# Substitutions in a minibinder against a Caudoviricetes coil-containing protein

The target was a coil-containing protein from unclassified Caudoviricetes.

Target sequence: MKVEELLKQKASIESKIGSIDRAIHQLEAHSPVTVTVEVYANGGSNRSELSVEDVITAQNSRKTKLEEALEPINKKLDAIELMLNS

Starting binder: SNEVIRLPQTAVNPAGETIRVTVDVKRSWLLALAREYPDAASVKVPLLEVAGVDISLIIEFEDGKPKAVILLLVTEDGEENYSRVELDLPDD

Here is the predicted structure of the unmutated complex.
């Protein structure tokens, strides 16, 4: 994978993390949002109602997964930098 | 004000499951967002992902006031489903 592609992937992930941080900031003011999700499959349905705290928890989980995806990209970039400087 | 704006929408995920989402948003929160972003035309607020559906809100502003709220559902294959509610301001 070319260095340019790694840098693009890193920037994309960092942009998504920034969007999540802004969303968490926007949601932390009181309980302004309720999300109800119904999934219909196999002739039945399941319903969940999520508080704003549940949404923030889900966003933090998404952020953690994105941070984990950055680790191998940063390791590859660090390895390339070492090879070029040696 | 304790007015609640309700935005329903559905999407079908790649597994063929129908995902119905309803988001209730307080008008007071939308007013707070308008004050935080006084020069923005819109702001996107990602909420969560459920069953392969990315759920977010888009708040549109006009003259520093919330004008519309959009519930946007994006499936993993890139299909977009949205609903838009225009906000009426009382005459006062």
């Amino acid at each position: 994978m070319k260095v340019e592609e790694l840098l693009k992937q890193k920037a994309s992930i960092e942009s998504k993390i920034g969007s999540i941080d802004r969303a968490i900031h926007q949601l932390e003011a009181h309980s302004p949002v309720t999300v109800t999700v119904e999934v219909y499959a196999n002739g039945g349905s399941n319903r969940s109602e999520l508080s704003v705290e549940d949404v923030i928890t889900a966003q933090n989980s998404r952020k953690t997964k994105l941070e984990e995806a950055l680790e191998p990209i940063n390791k590859k970039l660090d390895a390339i930098e070492l090879m070029l400087n040696s | 004000s304790n007015e609640v704006i309700r935005l329903p929408q559905t999407a079908v995920n790649p597994a063929g499951e129908t995902i119905r989402v309803t988001v209730d948003v307080k008008r007071s929160w939308l007013l707070a967002l308008a004050r935080e972003y006084p020069d923005a035309a819109s702001v996107k607020v990602p909420l969560l992902e459920v069953a392969g559906v990315d759920i977010s809100l888009i708040i549109e502003f006009e003259d520093g006031k919330p004008k519309a709220v959009i519930l946007l559902l994006v499936t993993e294959d890139g299909e977009e489903n949205y609903s838009r509610v225009e906000l009426d301001l009382p005459d006062d």

All structures and binding effects described here were predicted by computation rather than measured.

## Round 1: V23S+L47R

V23S+L47R was disfavored by the calculation. Binder Val23 had rested against target Val33 and Val35, while Leu47 grazed target Leu27, Val35, Val55, Gln59 and Arg62. The variant could not be placed reliably on the target. Polar groups may suit these largely hydrophobic surroundings poorly, but neither substitution could be blamed individually.

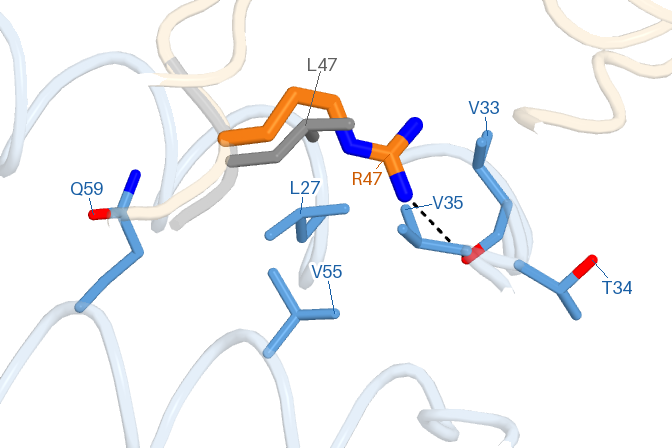
L47R near target Leu27, Val35, Val55 and Gln59, with the old side chain gray, the new one orange and target residues blue. In every panel, a dashed line is a polar contact in that particular model; a bond that most other predictions lack is treated as absent in the text.

## Round 2: T18S

T18S left predicted binding essentially unchanged, and the starting design remained the incumbent. Like threonine, serine formed a backbone hydrogen bond with target Tyr40 and lay against that residue, suggesting that the methyl group was dispensable. Elsewhere, binder Ala32 met target His30, and binder Lys26 lost its hydrogen bond to the backbone of target Ser31.

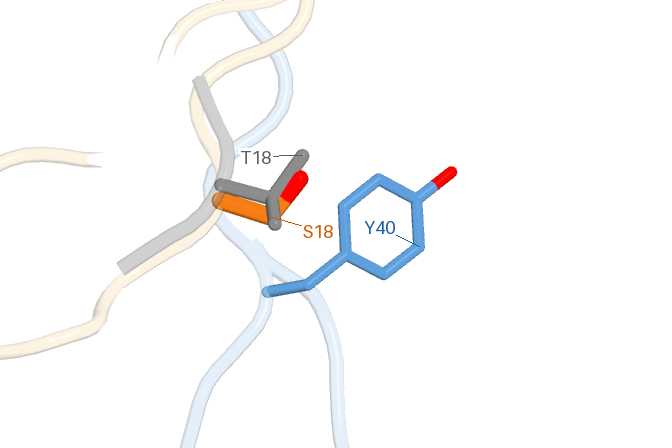
T18S beside target Tyr40.

## Round 3: Y37F+L48R

With Y37F+L48R, the binder was less likely to bind, by the model. Its Tyr37 had only brushed target Gln26, and its Leu48 had lightly touched target Val35, Leu50, Ala58, Gln59 and Arg62. No dependable complex emerged. Arginine may have been repelled by Arg62, although loss of the tyrosine hydroxyl could also have mattered.

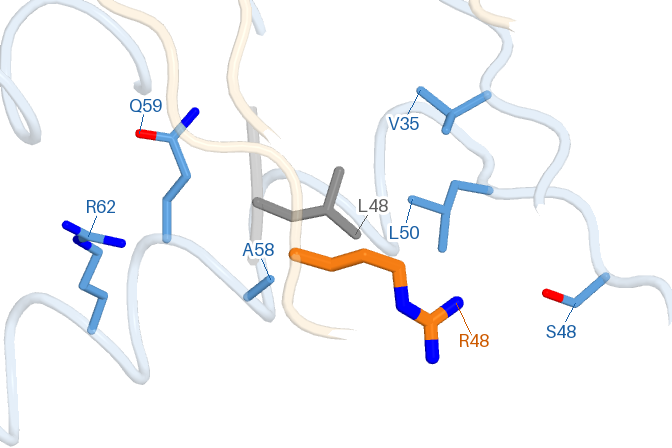
L48R near target Val35, Leu50, Ala58, Gln59 and Arg62.

## Round 4: E17D

The calculation was indifferent to E17D, which was not retained. Binder Glu17 had touched target Val39 and Ala41, whereas the shorter aspartate reached only Ala41. Binder Ala32 again met target His30. Contact with Val39 from position 17 appeared to matter little.

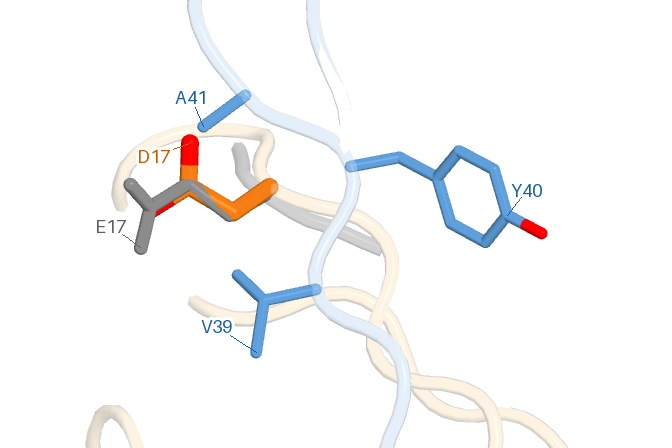
E17D near target Val39, Tyr40 and Ala41.

## Round 5: R20K

R20K was a comparable predicted binder and did not replace the incumbent. Lysine kept the backbone hydrogen bond to target Glu38, but lost arginine's salt bridge to it and the packing against Glu38 and target Tyr40. The main chain therefore seemed more important here than the side chain.

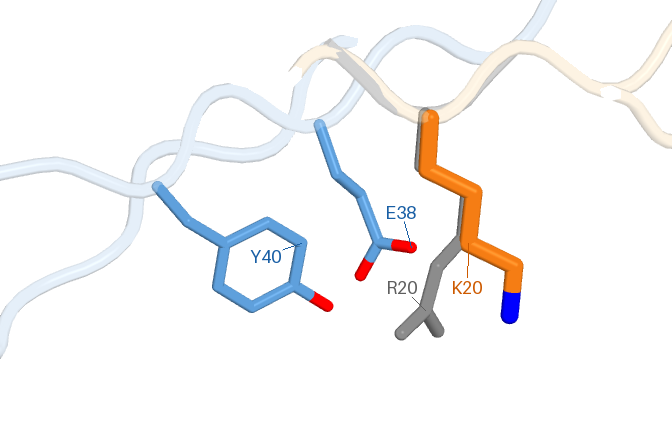
R20K beside target Glu38 and Tyr40.

## Round 6: V23P+L48H

The modelled interface deteriorated with V23P+L48H. The binding geometry became uncertain, so no new contacts could be assigned. Proline could have distorted the binder strand where Val23 met target Val33 and Val35. Histidine, meanwhile, brought a polar ring near target Val35 and Leu50, and either change might have been responsible.

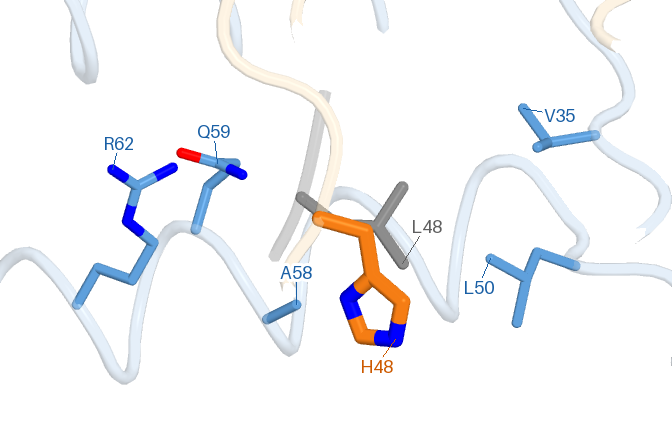
L48H near target Val35, Leu50, Ala58, Gln59 and Arg62.

## Round 7: R20P+K26R

R20P+K26R gave a poorer predicted binder. In the incumbent, Arg20 and Lys26 formed backbone hydrogen bonds with target Glu38 and Pro32, respectively; the variant had no trustworthy placement. Proline lacks the amide hydrogen used in strand pairing, which could explain why it differed from the tolerated lysine, but K26R was not tested separately.

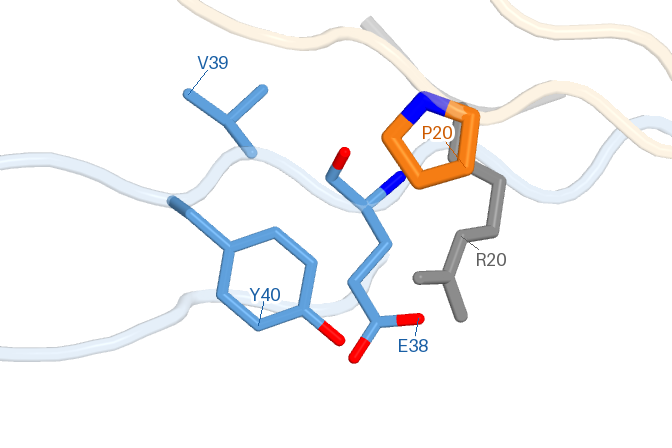
R20P beside target Glu38, Val39 and Tyr40.

## Round 8: V23I

The modelled interaction was about as strong with V23I, and valine was kept. Isoleucine retained contact with target Val35 but not Val33, and binder Lys26 lost its hydrogen bond to target Ser31. Unlike serine and proline, isoleucine preserves valine's hydrophobic, beta-branched character, which plausibly explained the tolerance.

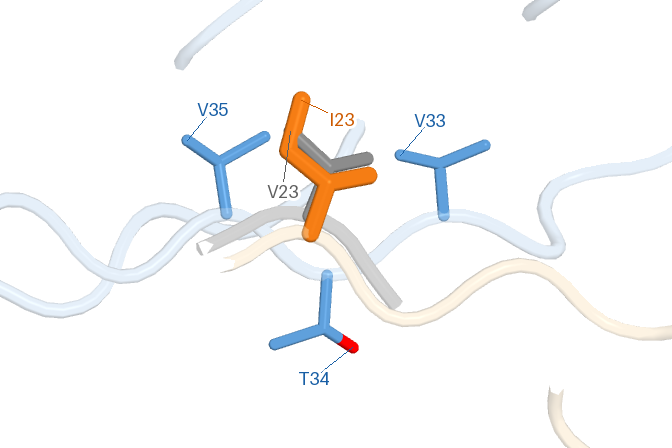
V23I beside target Val33, Thr34 and Val35.

## Round 9: E17Y+K26N

E17Y+K26N was neither favored nor disfavored by the calculation, and the incumbent stood. Tyrosine touched target Ala41 but no longer Val39. Asparagine stayed against target Pro32 without lysine's hydrogen bonds to Ser31 and Pro32, and binder Trp29 also lost contact with Pro32. The contacts did not explain why these losses cost so little.

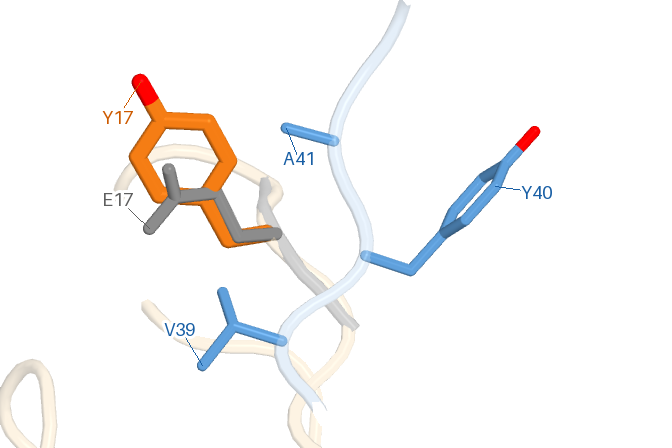
E17Y near target Val39, Tyr40 and Ala41.

## Round 10: L48Q+V50I

The modelled interaction became weaker with L48Q+V50I. Binder Val50 had sat against target Val37, but the variant's position on the target was unresolved. Arginine, histidine and now glutamine at binder position 48 had all accompanied setbacks, suggesting a preference for a nonpolar residue near target Val35 and Leu50. Each came with another substitution, however, and here isoleucine might have crowded Val37.

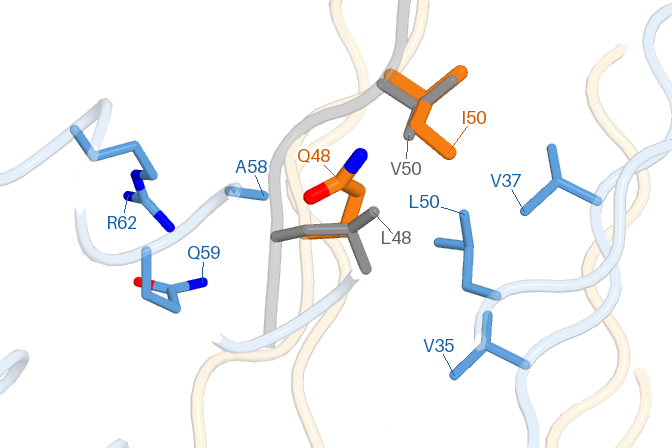
L48Q+V50I near target Val35, Val37, Leu50 and Arg62.

## Round 11: D24E+L33V

By the model, D24E+L33V was about as likely to bind as the incumbent, and it was set aside. Glutamate preserved the backbone hydrogen bond to target Thr34, which need not depend on side-chain length, and valine still met target Gln26. Binder Ala32 gained contact with target His30, while binder Lys26 stopped resting against target Pro32.

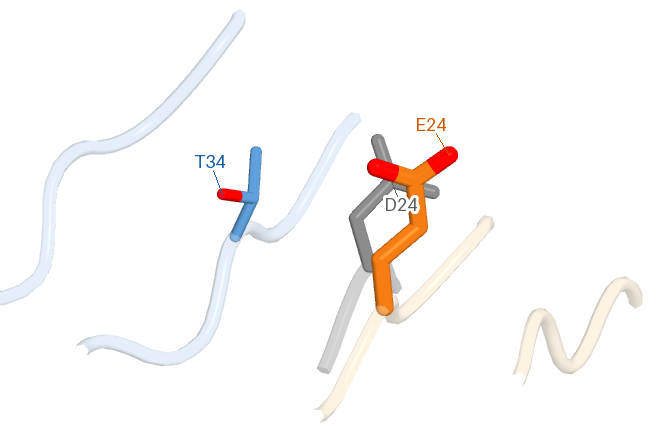
D24E beside target Thr34.

## Round 12: E36D

The modelled interface was of similar quality with E36D, so glutamate stayed. Shortening this acidic residue in the binder's helix exchanged a glancing contact with target His25 for one with His30. Neither appeared to contribute much.

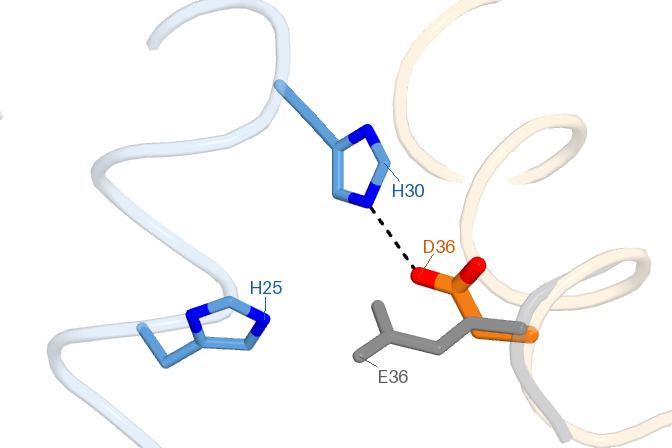
E36D near target His25 and His30.

## Round 13: A51L+V85L

A51L+V85L was a better predicted binder and became the incumbent. Ala51, in a binder loop, had made no lasting contact with the target, whereas leucine reached target Val39. Binder position 85 stayed clear of the target with either residue. The added hydrophobic contact was a plausible cause, although an internal effect of V85L could not be excluded.

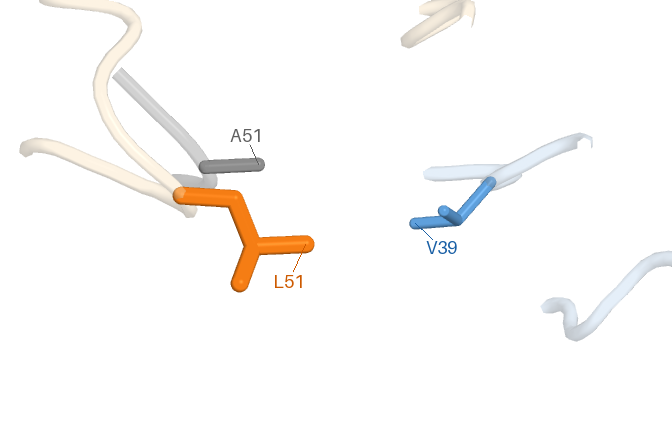
A51L beside target Val39.

## Round 14: V4A+V74T

The modelled interface improved with V4A+V74T, and both substitutions were carried forward. These binder strand positions had no persistent target contact before or after, and binder Ile19 lost its contact with target Val39. The contacts did not account for the gain, which may have arisen within the binder's fold.

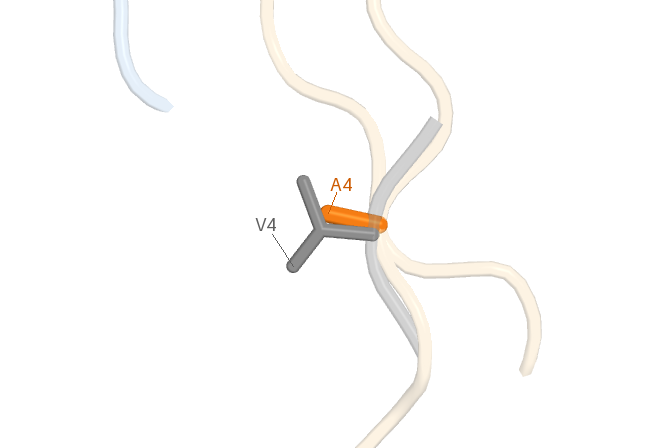
V4A, with no target residue close enough to be drawn.

## Round 15: T10S

T10S was favored by the calculation and joined the incumbent. Neither threonine nor serine at this binder strand position engaged the target consistently. Binder Arg20 now lay against target Tyr40 and gave up its salt bridge with target Glu38. The benefit was presumably indirect, though this shift was not shown to be its cause.

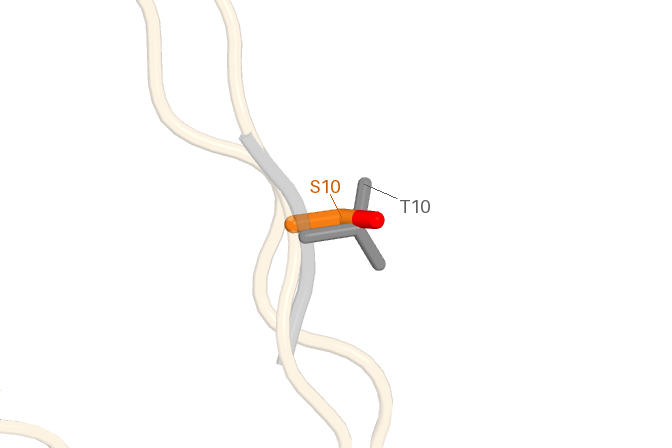
T10S, with no target residue near enough to be shown.

## Round 16: L47F+D54S

L47F+D54S was strongly disfavored by the calculation. In the incumbent, the Leu47 backbone was hydrogen-bonded to target Gln59, and Asp54 formed a salt bridge with target Arg62. The variant yielded no credible bound arrangement. Serine removed the charge needed for that bridge, and phenylalanine may have been too bulky near target Leu27 and Val55; their effects were not separated.

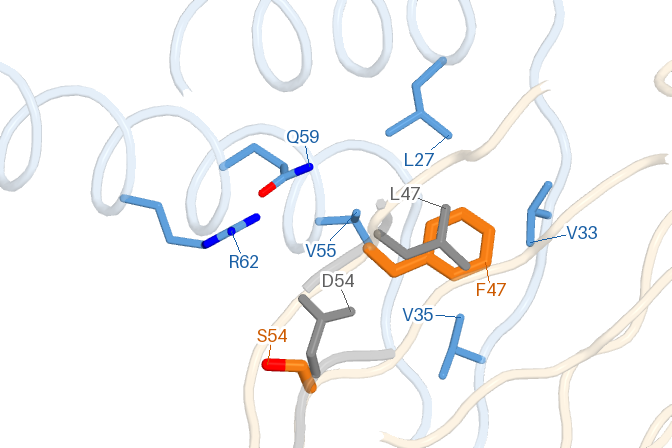
L47F+D54S near target Leu27, Val35, Val55, Gln59 and Arg62.

## Round 17: L47A

L47A made the binder much less likely to bind, by the model, and was discarded. The complex could no longer be predicted with assurance. Alanine can form the same backbone hydrogen bond to target Gln59, so the leucine side chain probably mattered, by filling hydrophobic space or supporting its own strand. The arginine and phenylalanine variants were consistent with a need for leucine's size and shape, but only this round isolated the position.

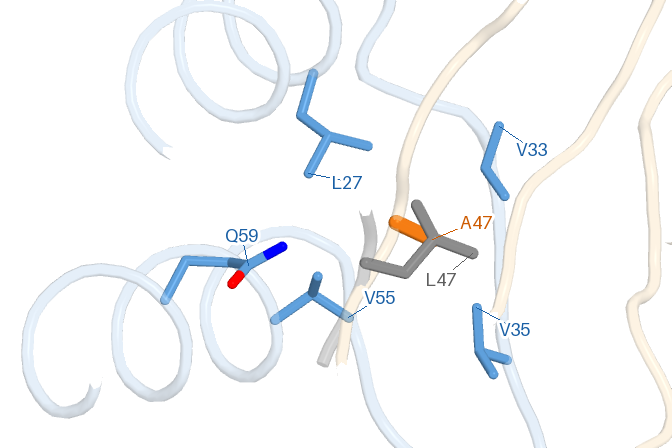
L47A near target Leu27, Val33, Val35, Val55 and Gln59.

## Final design

The best design carried V4A+T10S+A51L+V74T+V85L. It was a far better predicted binder than the starting design, and its interface was modelled with confidence.

Final binder: SNEAIRLPQSAVNPAGETIRVTVDVKRSWLLALAREYPDAASVKVPLLEVLGVDISLIIEFEDGKPKAVILLLTTEDGEENYSRLELDLPDD

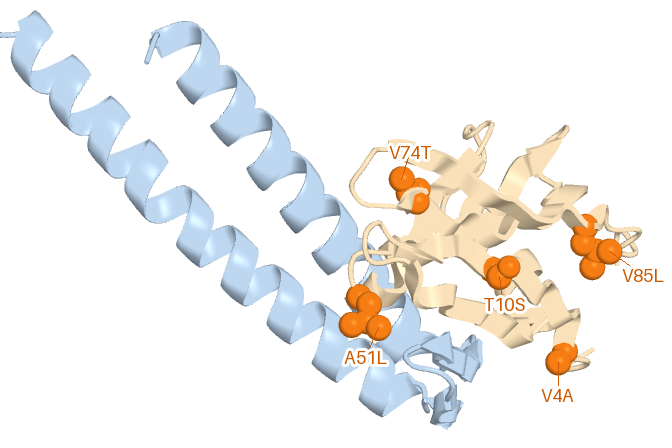
The final complex, with the target pale blue, the binder pale orange and side chains that differ from the start as orange spheres.

## What the predictions favored

The predictions favored a binder strand paired with the target through backbone hydrogen bonds, from binder Thr18, Arg20, Thr22, Asp24 and Lys26 to target Tyr40, Glu38, Thr36, Thr34 and Pro32, respectively. Conservative substitutions along this strand were tolerated, and the salt bridge to Glu38 was dispensable.

Aliphatic side chains suited the neighboring surface: valine or isoleucine at binder position 23 against target Val35, Val50 against target Val37, and Leu51 against target Val39. Leucine at binder position 47 had the clearest support, and a nonpolar residue at 48 was probably preferred.

Along the target's helices, binder Trp29, Leu33 and Glu36 met target Gln26, while Val45 and Pro46 covered target Ala23. The backbones of binder Pro46 and Leu47 were hydrogen-bonded to target Gln59, and the acidic binder Asp54 complemented target Arg62.

The calculations argued most directly against shrinking binder Leu47. On the weaker evidence of paired substitutions, they also discouraged proline in the pairing strand, polar residues at binder positions 23, 47 and 48, an aromatic ring at 47, and loss of the charge at 54. Some predicted gains came from positions outside the interface, so the supporting fold also deserved attention.